# Nanobody mutations against a DUF465 domain-containing protein

The target is a DUF465 domain-containing protein from Campylobacterales.

Target sequence: MFHEYRDEIKALKNKNPHFNKIFEEHNALDDEISTLETHNADDLKVSTLKKKKLHLKDEIFHMIQEYRAGLI

Starting nanobody binder, numbered sequentially along the chain: QVQLVESGGALVQPGGSLRLSCAASGFTSGISTMRWYRQAPGKEREWVAYIYERTGSISYEDSVKGRFTISRDDARNTVYLQMNSLKPEDTAVYYCAKITFLRGRIVQASWGQGTQVTVSS

Structure prediction before any mutation:
Amino acid sequence: MFHEYRDEIKALKNKNPHFNKIFEEHNALDDEISTLETHNADDLKVSTLKKKKLHLKDEIFHMIQEYRAGLI
Amino acid sequence: QVQLVESGGALVQPGGSLRLSCAASGFTSGISTMRWYRQAPGKEREWVAYIYERTGSISYEDSVKGRFTISRDDARNTVYLQMNSLKPEDTAVYYCAKITFLRGRIVQASWGQGTQVTVSS
């Protein structure tokens, strides 16, 4: 997650329920992956979750850029 | 350059349905979001529906949730807004917008000219 966008993230979480949902989903996946890696979980399961987390991170970042550009 | 053309706006009675289309022409490399907005006379433009190309992630503004459905046809490069149970409050000019990202930067932002939806007895 991009720390330089703290103000944008705060504003979007408050204003946009979809952004809040995907932001929380990303953080929940981050925690799940960390726990699974600590317990040497199945590599395929971890890889699948990391792909989903990456797609959420990209969507979050794109919404931040739309917000910065005044498009949302 | 991407050009967007909306169609399907009409006059309908309350409780009626319409399907709006947003046809995109031209290509830009990258990942896109597509949105529907509306603007009623004397009001600010408001967001209506959102779809994220990569995952198909969808979101709606609260007042249209359960009544409107956004979808896309990749083969026709077209996004739709199915509007059911229409109310007089839905009267507005409806616009589509496409924002394309490459390497985390906006490389294209396009809006259509709009299509008029009027819900009246």

All structures and outcomes here come from computed predictions, not from measurements.

## Y to A at position 52, R to S at 54, F to Y at 101

With A52, S54 and Y101 installed, the nanobody is predicted to be a far inferior binder. In the starting design, Y52 of CDR2 lies against target E59 and H62, R54 forms a salt bridge with target D58, and F101 of CDR3 rests on target H62 and E66. The mutant cannot be placed reliably, and no single mutation can be blamed.

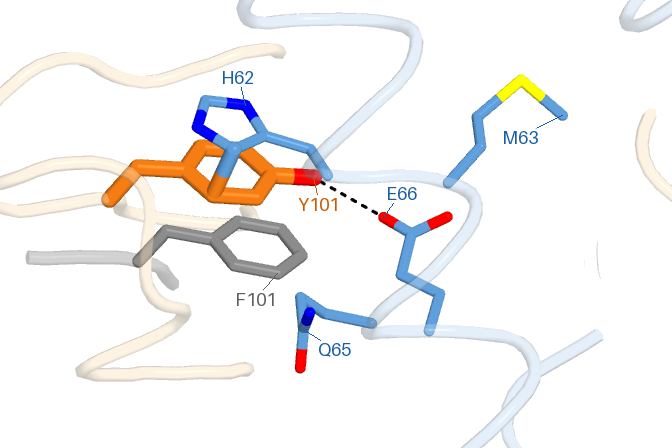
F to Y at position 101, with the old side chain gray, the new one orange, and target H62, M63, Q65 and E66 blue. Throughout, dashed lines are the polar contacts of just the one model drawn; the text goes by what most predictions agree on, which may be fewer bonds.

## Y to T at position 52, F to Y at 101, G to Y at 104

Given T52, Y101 and Y104, predicted binding drops sharply. Two binder rings that meet target H62 are again altered, along with G104 of CDR3, which only grazes target F61, H62 and Q65. The mutant's placement is too uncertain to reveal new contacts, and the starting design is kept.

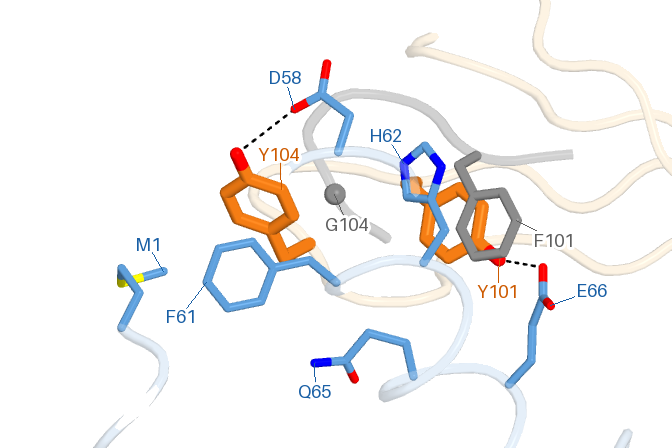
F to Y at position 101 and G to Y at 104, with target D58, F61, H62 and E66.

## Y to P at position 50, Y to F at 52, S to P at 57

If the binder acquires P50, F52 and P57, the complex is expected to be less stable. All three original CDR2 residues form hydrogen bonds: Y50 to target E59, Y52 to target H62, and S57 to target H18 and E59. Their hydroxyls disappear, and the prolines may distort the backbone, though no dependable structure is available to show this.

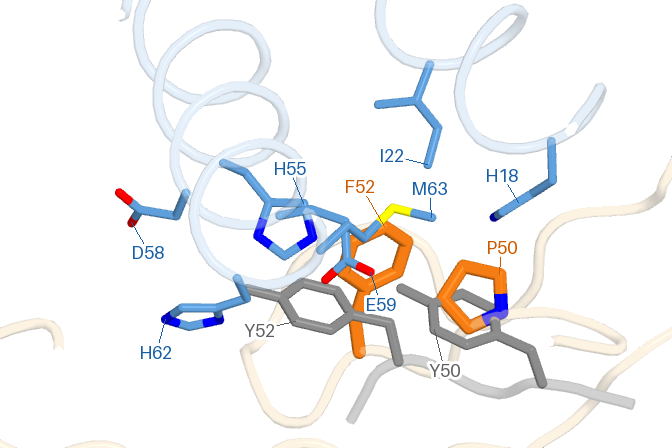
Y to P at position 50 and Y to F at 52, with target H18, E59, H62 and M63.

## T to R at position 33, S to N at 59, F to T at 101

Comparing the R33, N59 and T101 mutant with the starting design, the predicted advantage lies heavily with the start. There, T33 of CDR1 hydrogen-bonds to target E66, S59 touches target H18, and F101 covers target H62 and E66. Arginine may be too bulky and threonine too small for their new sites, but the mutant's binding geometry is unresolved.

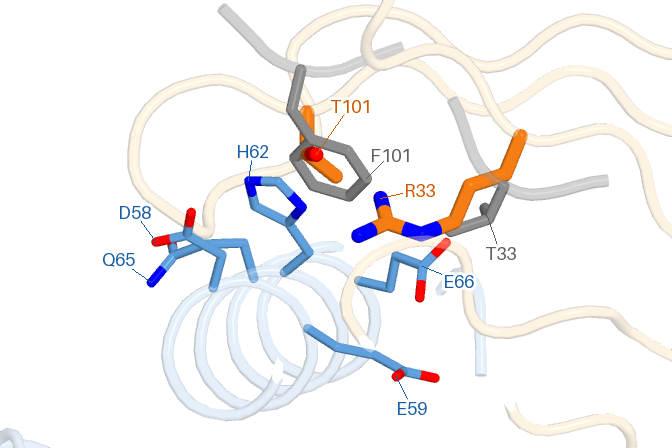
T to R at position 33 and F to T at 101, laid onto the earlier design's pose beside target E59, H62 and E66.

## G to Y at position 104

With Y104 installed, the nanobody is predicted to be a superior binder. Where glycine hardly reaches the surface, tyrosine lies against D58, F61 and H62 of the target helix and hydrogen-bonds to D58. The backbone of binder R103 also gains a hydrogen bond to target H62.

The ring probably fills unused space while its hydroxyl finds a polar partner. The same mutation appeared earlier beside T52 and Y101, showing how a combination can hide a useful change. This mutant becomes the best design so far.

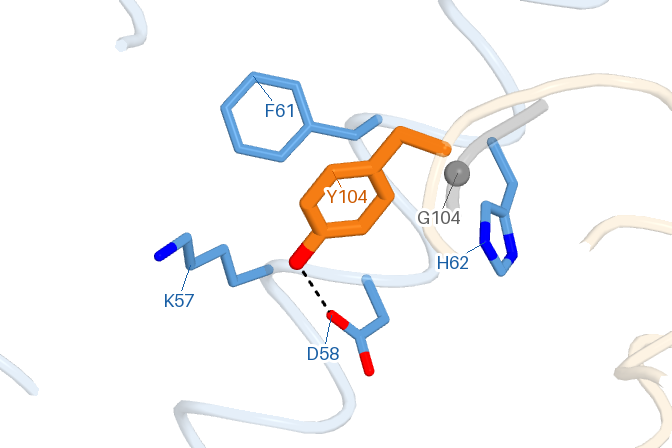
G to Y at position 104, with target K57, D58, F61 and H62.

## Y to F at position 52

Predicted binding, given F52, falls steeply. Binder Y52 sits against target E59 and H62 and hydrogen-bonds to the latter. Phenylalanine keeps the ring and lacks only the hydroxyl, yet no convincing bound arrangement emerges. The hydroxyl therefore seems important, whether through that particular bond or through a broader fit to these polar surroundings. Y52 stays.

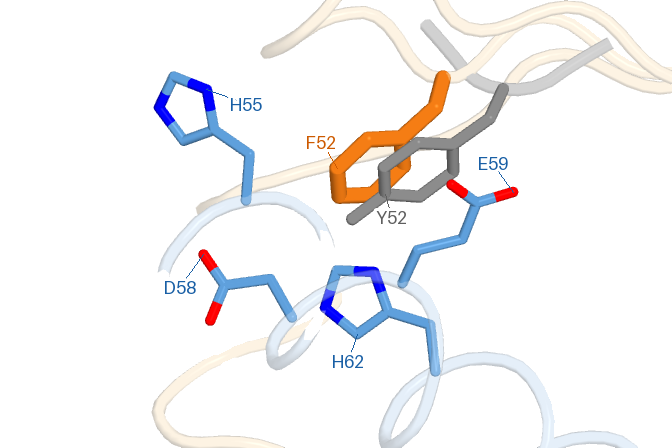
Y to F at position 52, with target H55, D58, E59 and H62.

## S to H at position 59, A to I at 109

Once the binder acquires H59 and I109, the modelled complex is more stable. Histidine touches target H18, as serine does. In CDR3, isoleucine reaches target L71, whereas alanine has no lasting contact, and binder Y50 additionally meets target M63. The added hydrophobic contact is a plausible cause, although neither mutation is tested alone. Both are carried forward.

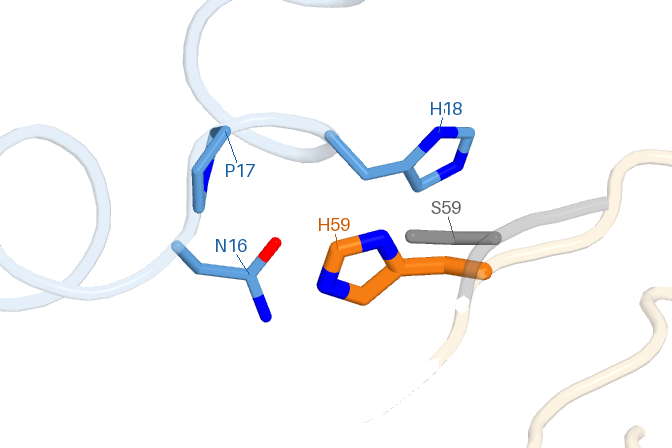
S to H at position 59, with target N16, P17 and H18.

## R to P at position 54, H to S at 59, I to V at 109

Against the best design so far, the mutant with P54, S59 and V109 has the advantage in predicted binding. S59 still touches target H18, and V109 still reaches target L71. Proline gives up arginine's salt bridge to target D58 and its contact with target H55, while binder Y104 loses contact with target M1. These contacts do not explain the gain. All three mutations are kept.

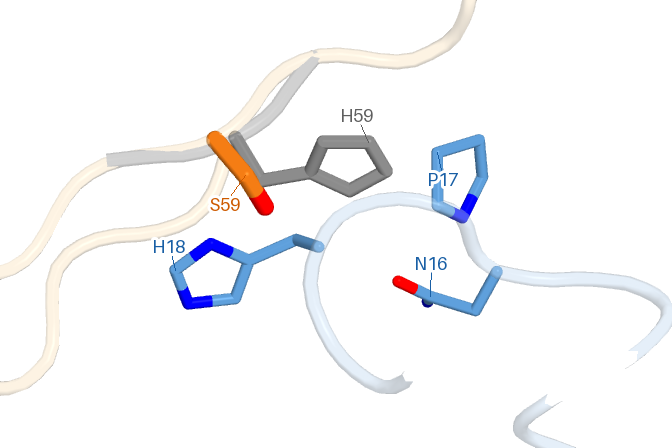
H to S at position 59, with target N16, P17 and H18.

## R to M at position 35, S to N at 57

Carrying M35 and N57, the nanobody is expected to be a much poorer binder. Methionine preserves the CDR1 contact with target I72 but cannot replace arginine's salt bridge to target E66. Asparagine keeps a hydrogen bond to target E59 and loses the one to target H18. The missing polar bonds probably outweigh new packing between binder Y37 and target L71.

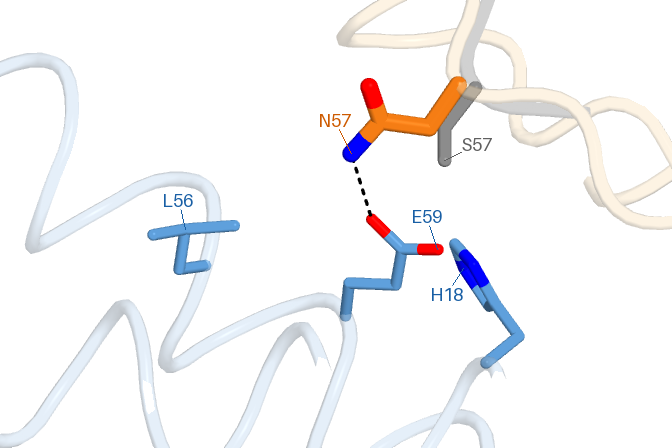
S to N at position 57, with target H18, L56 and E59.

## Y to T at position 52, F to Y at 101, Y to G at 104

Given T52, Y101 and G104, computed binding drops a long way. Glycine removes the ring lying on target D58, F61 and H62, while threonine removes the one on target E59 and H62. No trustworthy complex is obtained. Because Y101 has only appeared alongside a loss of Y52, its own effect is unknown.

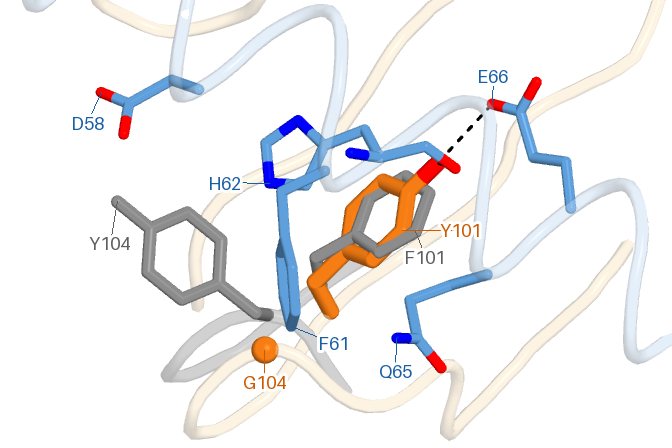
Y to G at position 104 and F to Y at 101, with target D58, F61, H62 and E66.

## R to F at position 35, I to L at 58, F to Q at 101

Should the binder acquire F35, L58 and Q101, the complex is predicted to be far less stable. The charge that pairs with target E66 is lost, as is the ring over target H62 and E66. Binder I58 only brushes target H18, so its replacement may matter less. The mutant has no well-defined placement with which to check this.

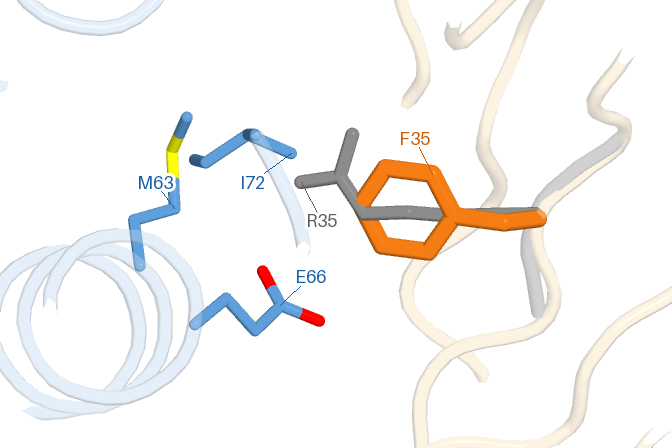
R to F at position 35, laid onto the earlier design's pose beside target M63, E66 and I72.

## L to E at position 102

Between the E102 mutant and the best design so far, predicted binding is about tied. Neither leucine nor glutamate at this CDR3 position holds a lasting contact with the target, which probably explains why so large a chemical change is tolerated. L102 is retained.

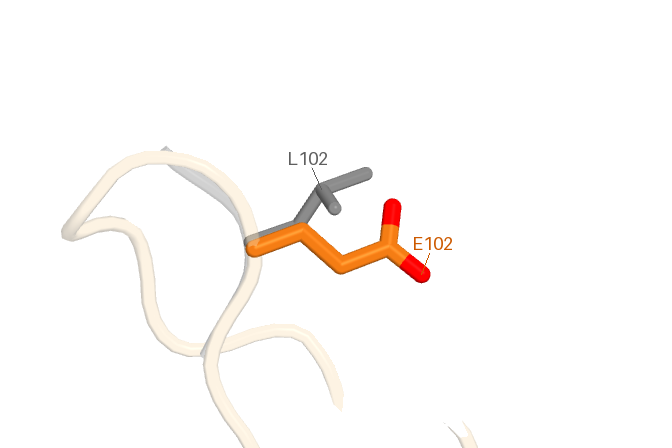
L to E at position 102, with no target residue close enough to be drawn.

## I to Y at position 31, S to H at 59, Y to S at 104

With Y31, H59 and S104 in place, the nanobody is modelled as a far weaker binder. A larger ring replaces I31 of CDR1, which touches target H62, and serine is too short to cover the target helix as Y104 does. H59 has been tolerated before, so the other two mutations are likelier causes, though the mutant's orientation is uncertain.

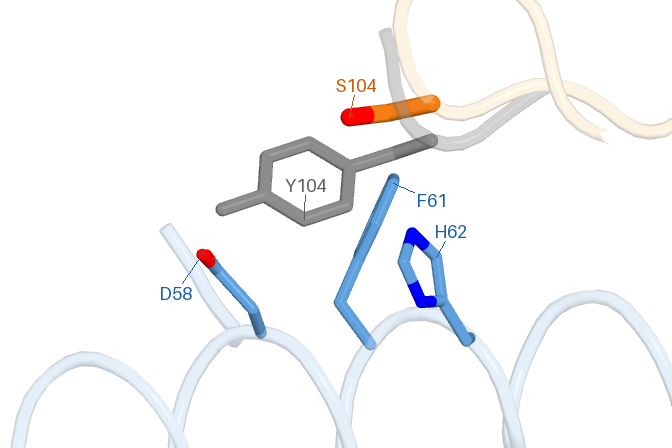
Y to S at position 104, with target D58, F61 and H62.

## Y to I at position 50, Y to S at 104

Expected binding, given I50 and S104, declines greatly. Y50 hydrogen-bonds to target E59 and rests on target M63, whereas isoleucine merely skims target I72. S104 loses the bond to target D58 and, like glycine, scarcely reaches the helix. Binder T33 and R35 also lose contacts with target E66 and I72, respectively, suggesting that removing both rings loosens the wider interface.

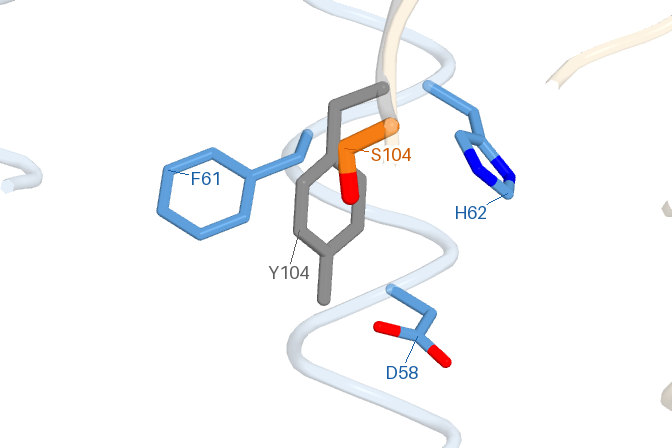
Y to S at position 104, beside target D58, F61 and H62.

## I to D at position 31, P to R at 54, L to E at 102

When the binder acquires D31, R54 and E102, the complex is computed to be more stable. R54 restores the salt bridge to target D58. D31 keeps the contact with target H62 but brings a like charge near target D58, and E102 has no steady partner. Binder Y52 loses its hydrogen bond to target H62, and Y104 its packing there.

The salt bridge may outweigh these costs, but an earlier mutant improved while losing it, so the explanation is tentative. All three mutations are carried forward.

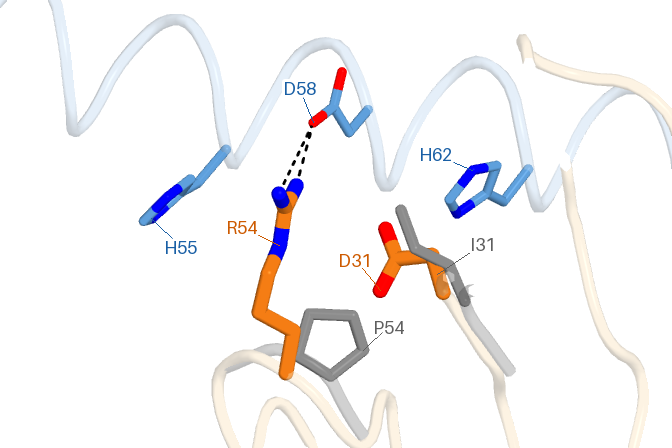
I to D at position 31 and P to R at 54, with target H55, D58 and H62.

## S to F at position 29, Y to S at 52, R to N at 54

Set against the F29, S52 and N54 mutant, the best design so far has a large advantage in predicted binding. Position 29 of CDR1 makes no lasting contact either way. S52 no longer holds target E59 and H62, and N54 gives up the salt bridge to target D58. Binder D31 and T33 lose contacts too, and new packing by I99 and Y104 apparently cannot compensate.

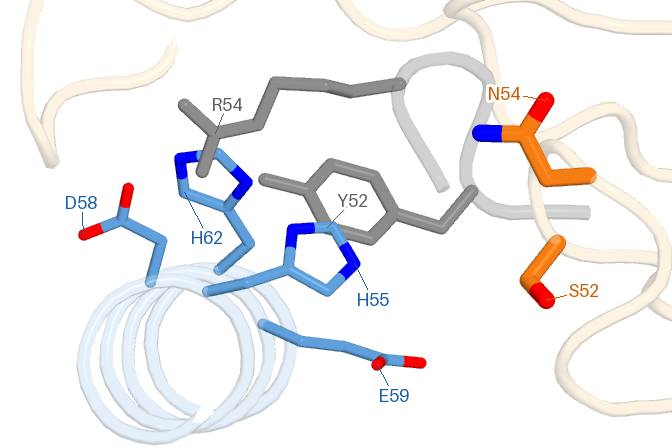
Y to S at position 52 and R to N at 54, with target H55, D58, E59 and H62.

## D to S at position 31, I to H at 99

With S31 and H99 installed, the nanobody is predicted to be a far inferior binder. Serine removes the like charge near target D58 but hardly reaches target H62. Histidine in CDR3 keeps the contact with target L71 and hydrogen-bonds to target E66, while binder Y52 regains its bond to target H62. However, binder W47, Y50 and W111 lose contact with target I72, M63 and L71, respectively. The lost hydrophobic packing may cost more than the new hydrogen bonds provide.

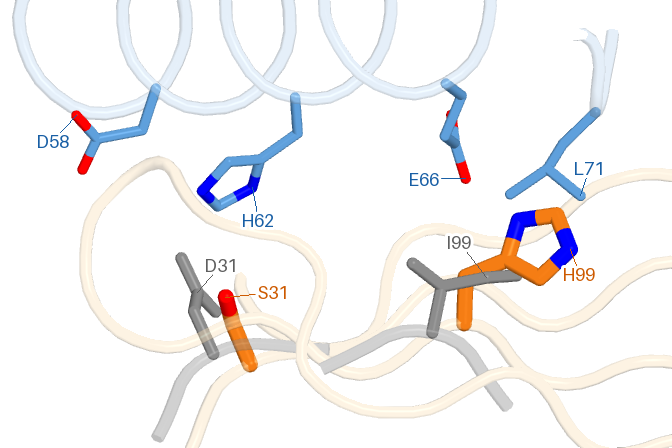
I to H at position 99 and D to S at 31, with target D58, H62, E66 and L71.

## The overall best design

The best design carries I to D at position 31, L to E at 102, G to Y at 104 and A to V at 109. It is predicted to bind far better than the start, and its interface is modelled with confidence.

Final sequence: QVQLVESGGALVQPGGSLRLSCAASGFTSGDSTMRWYRQAPGKEREWVAYIYERTGSISYEDSVKGRFTISRDDARNTVYLQMNSLKPEDTAVYYCAKITFERYRIVQVSWGQGTQVTVSS

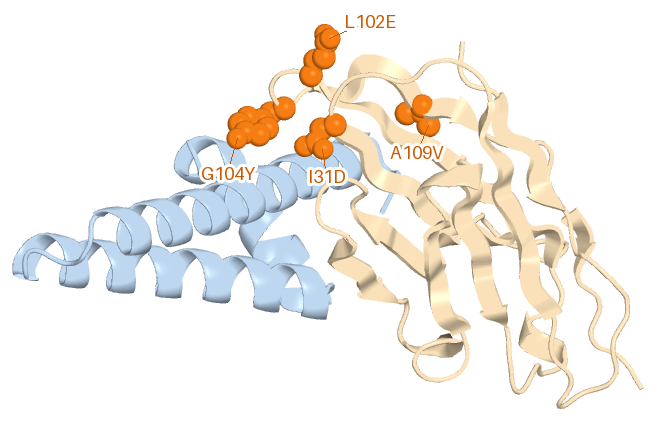
The whole final complex, with the target pale blue, the binder pale orange, and side chains that differ from the start as orange spheres.

## What the target wants from a binder

The predictions favor aromatic side chains along the target helix from D58 to E66. The clearest evidence is for tyrosine at binder positions 52 and 104, each tested alone. Y50 and F101 also appear valuable, although they change only in combinations.

Around these rings, the favored design supplies partners for the target's acids: R54 for D58, Y50 and S57 for E59, and T33 and R35 for E66. Target L71 and I72 are met by hydrophobic side chains from binder I99, V109, W47 and W111. Binder position 59 accepts serine or histidine, and 102 accepts leucine or glutamate.

The predictions disfavor replacing Y52, even with phenylalanine. They also disfavor combinations that shrink the interface rings, remove the charge of R35, or trade hydrophobic packing for extra hydrogen bonds.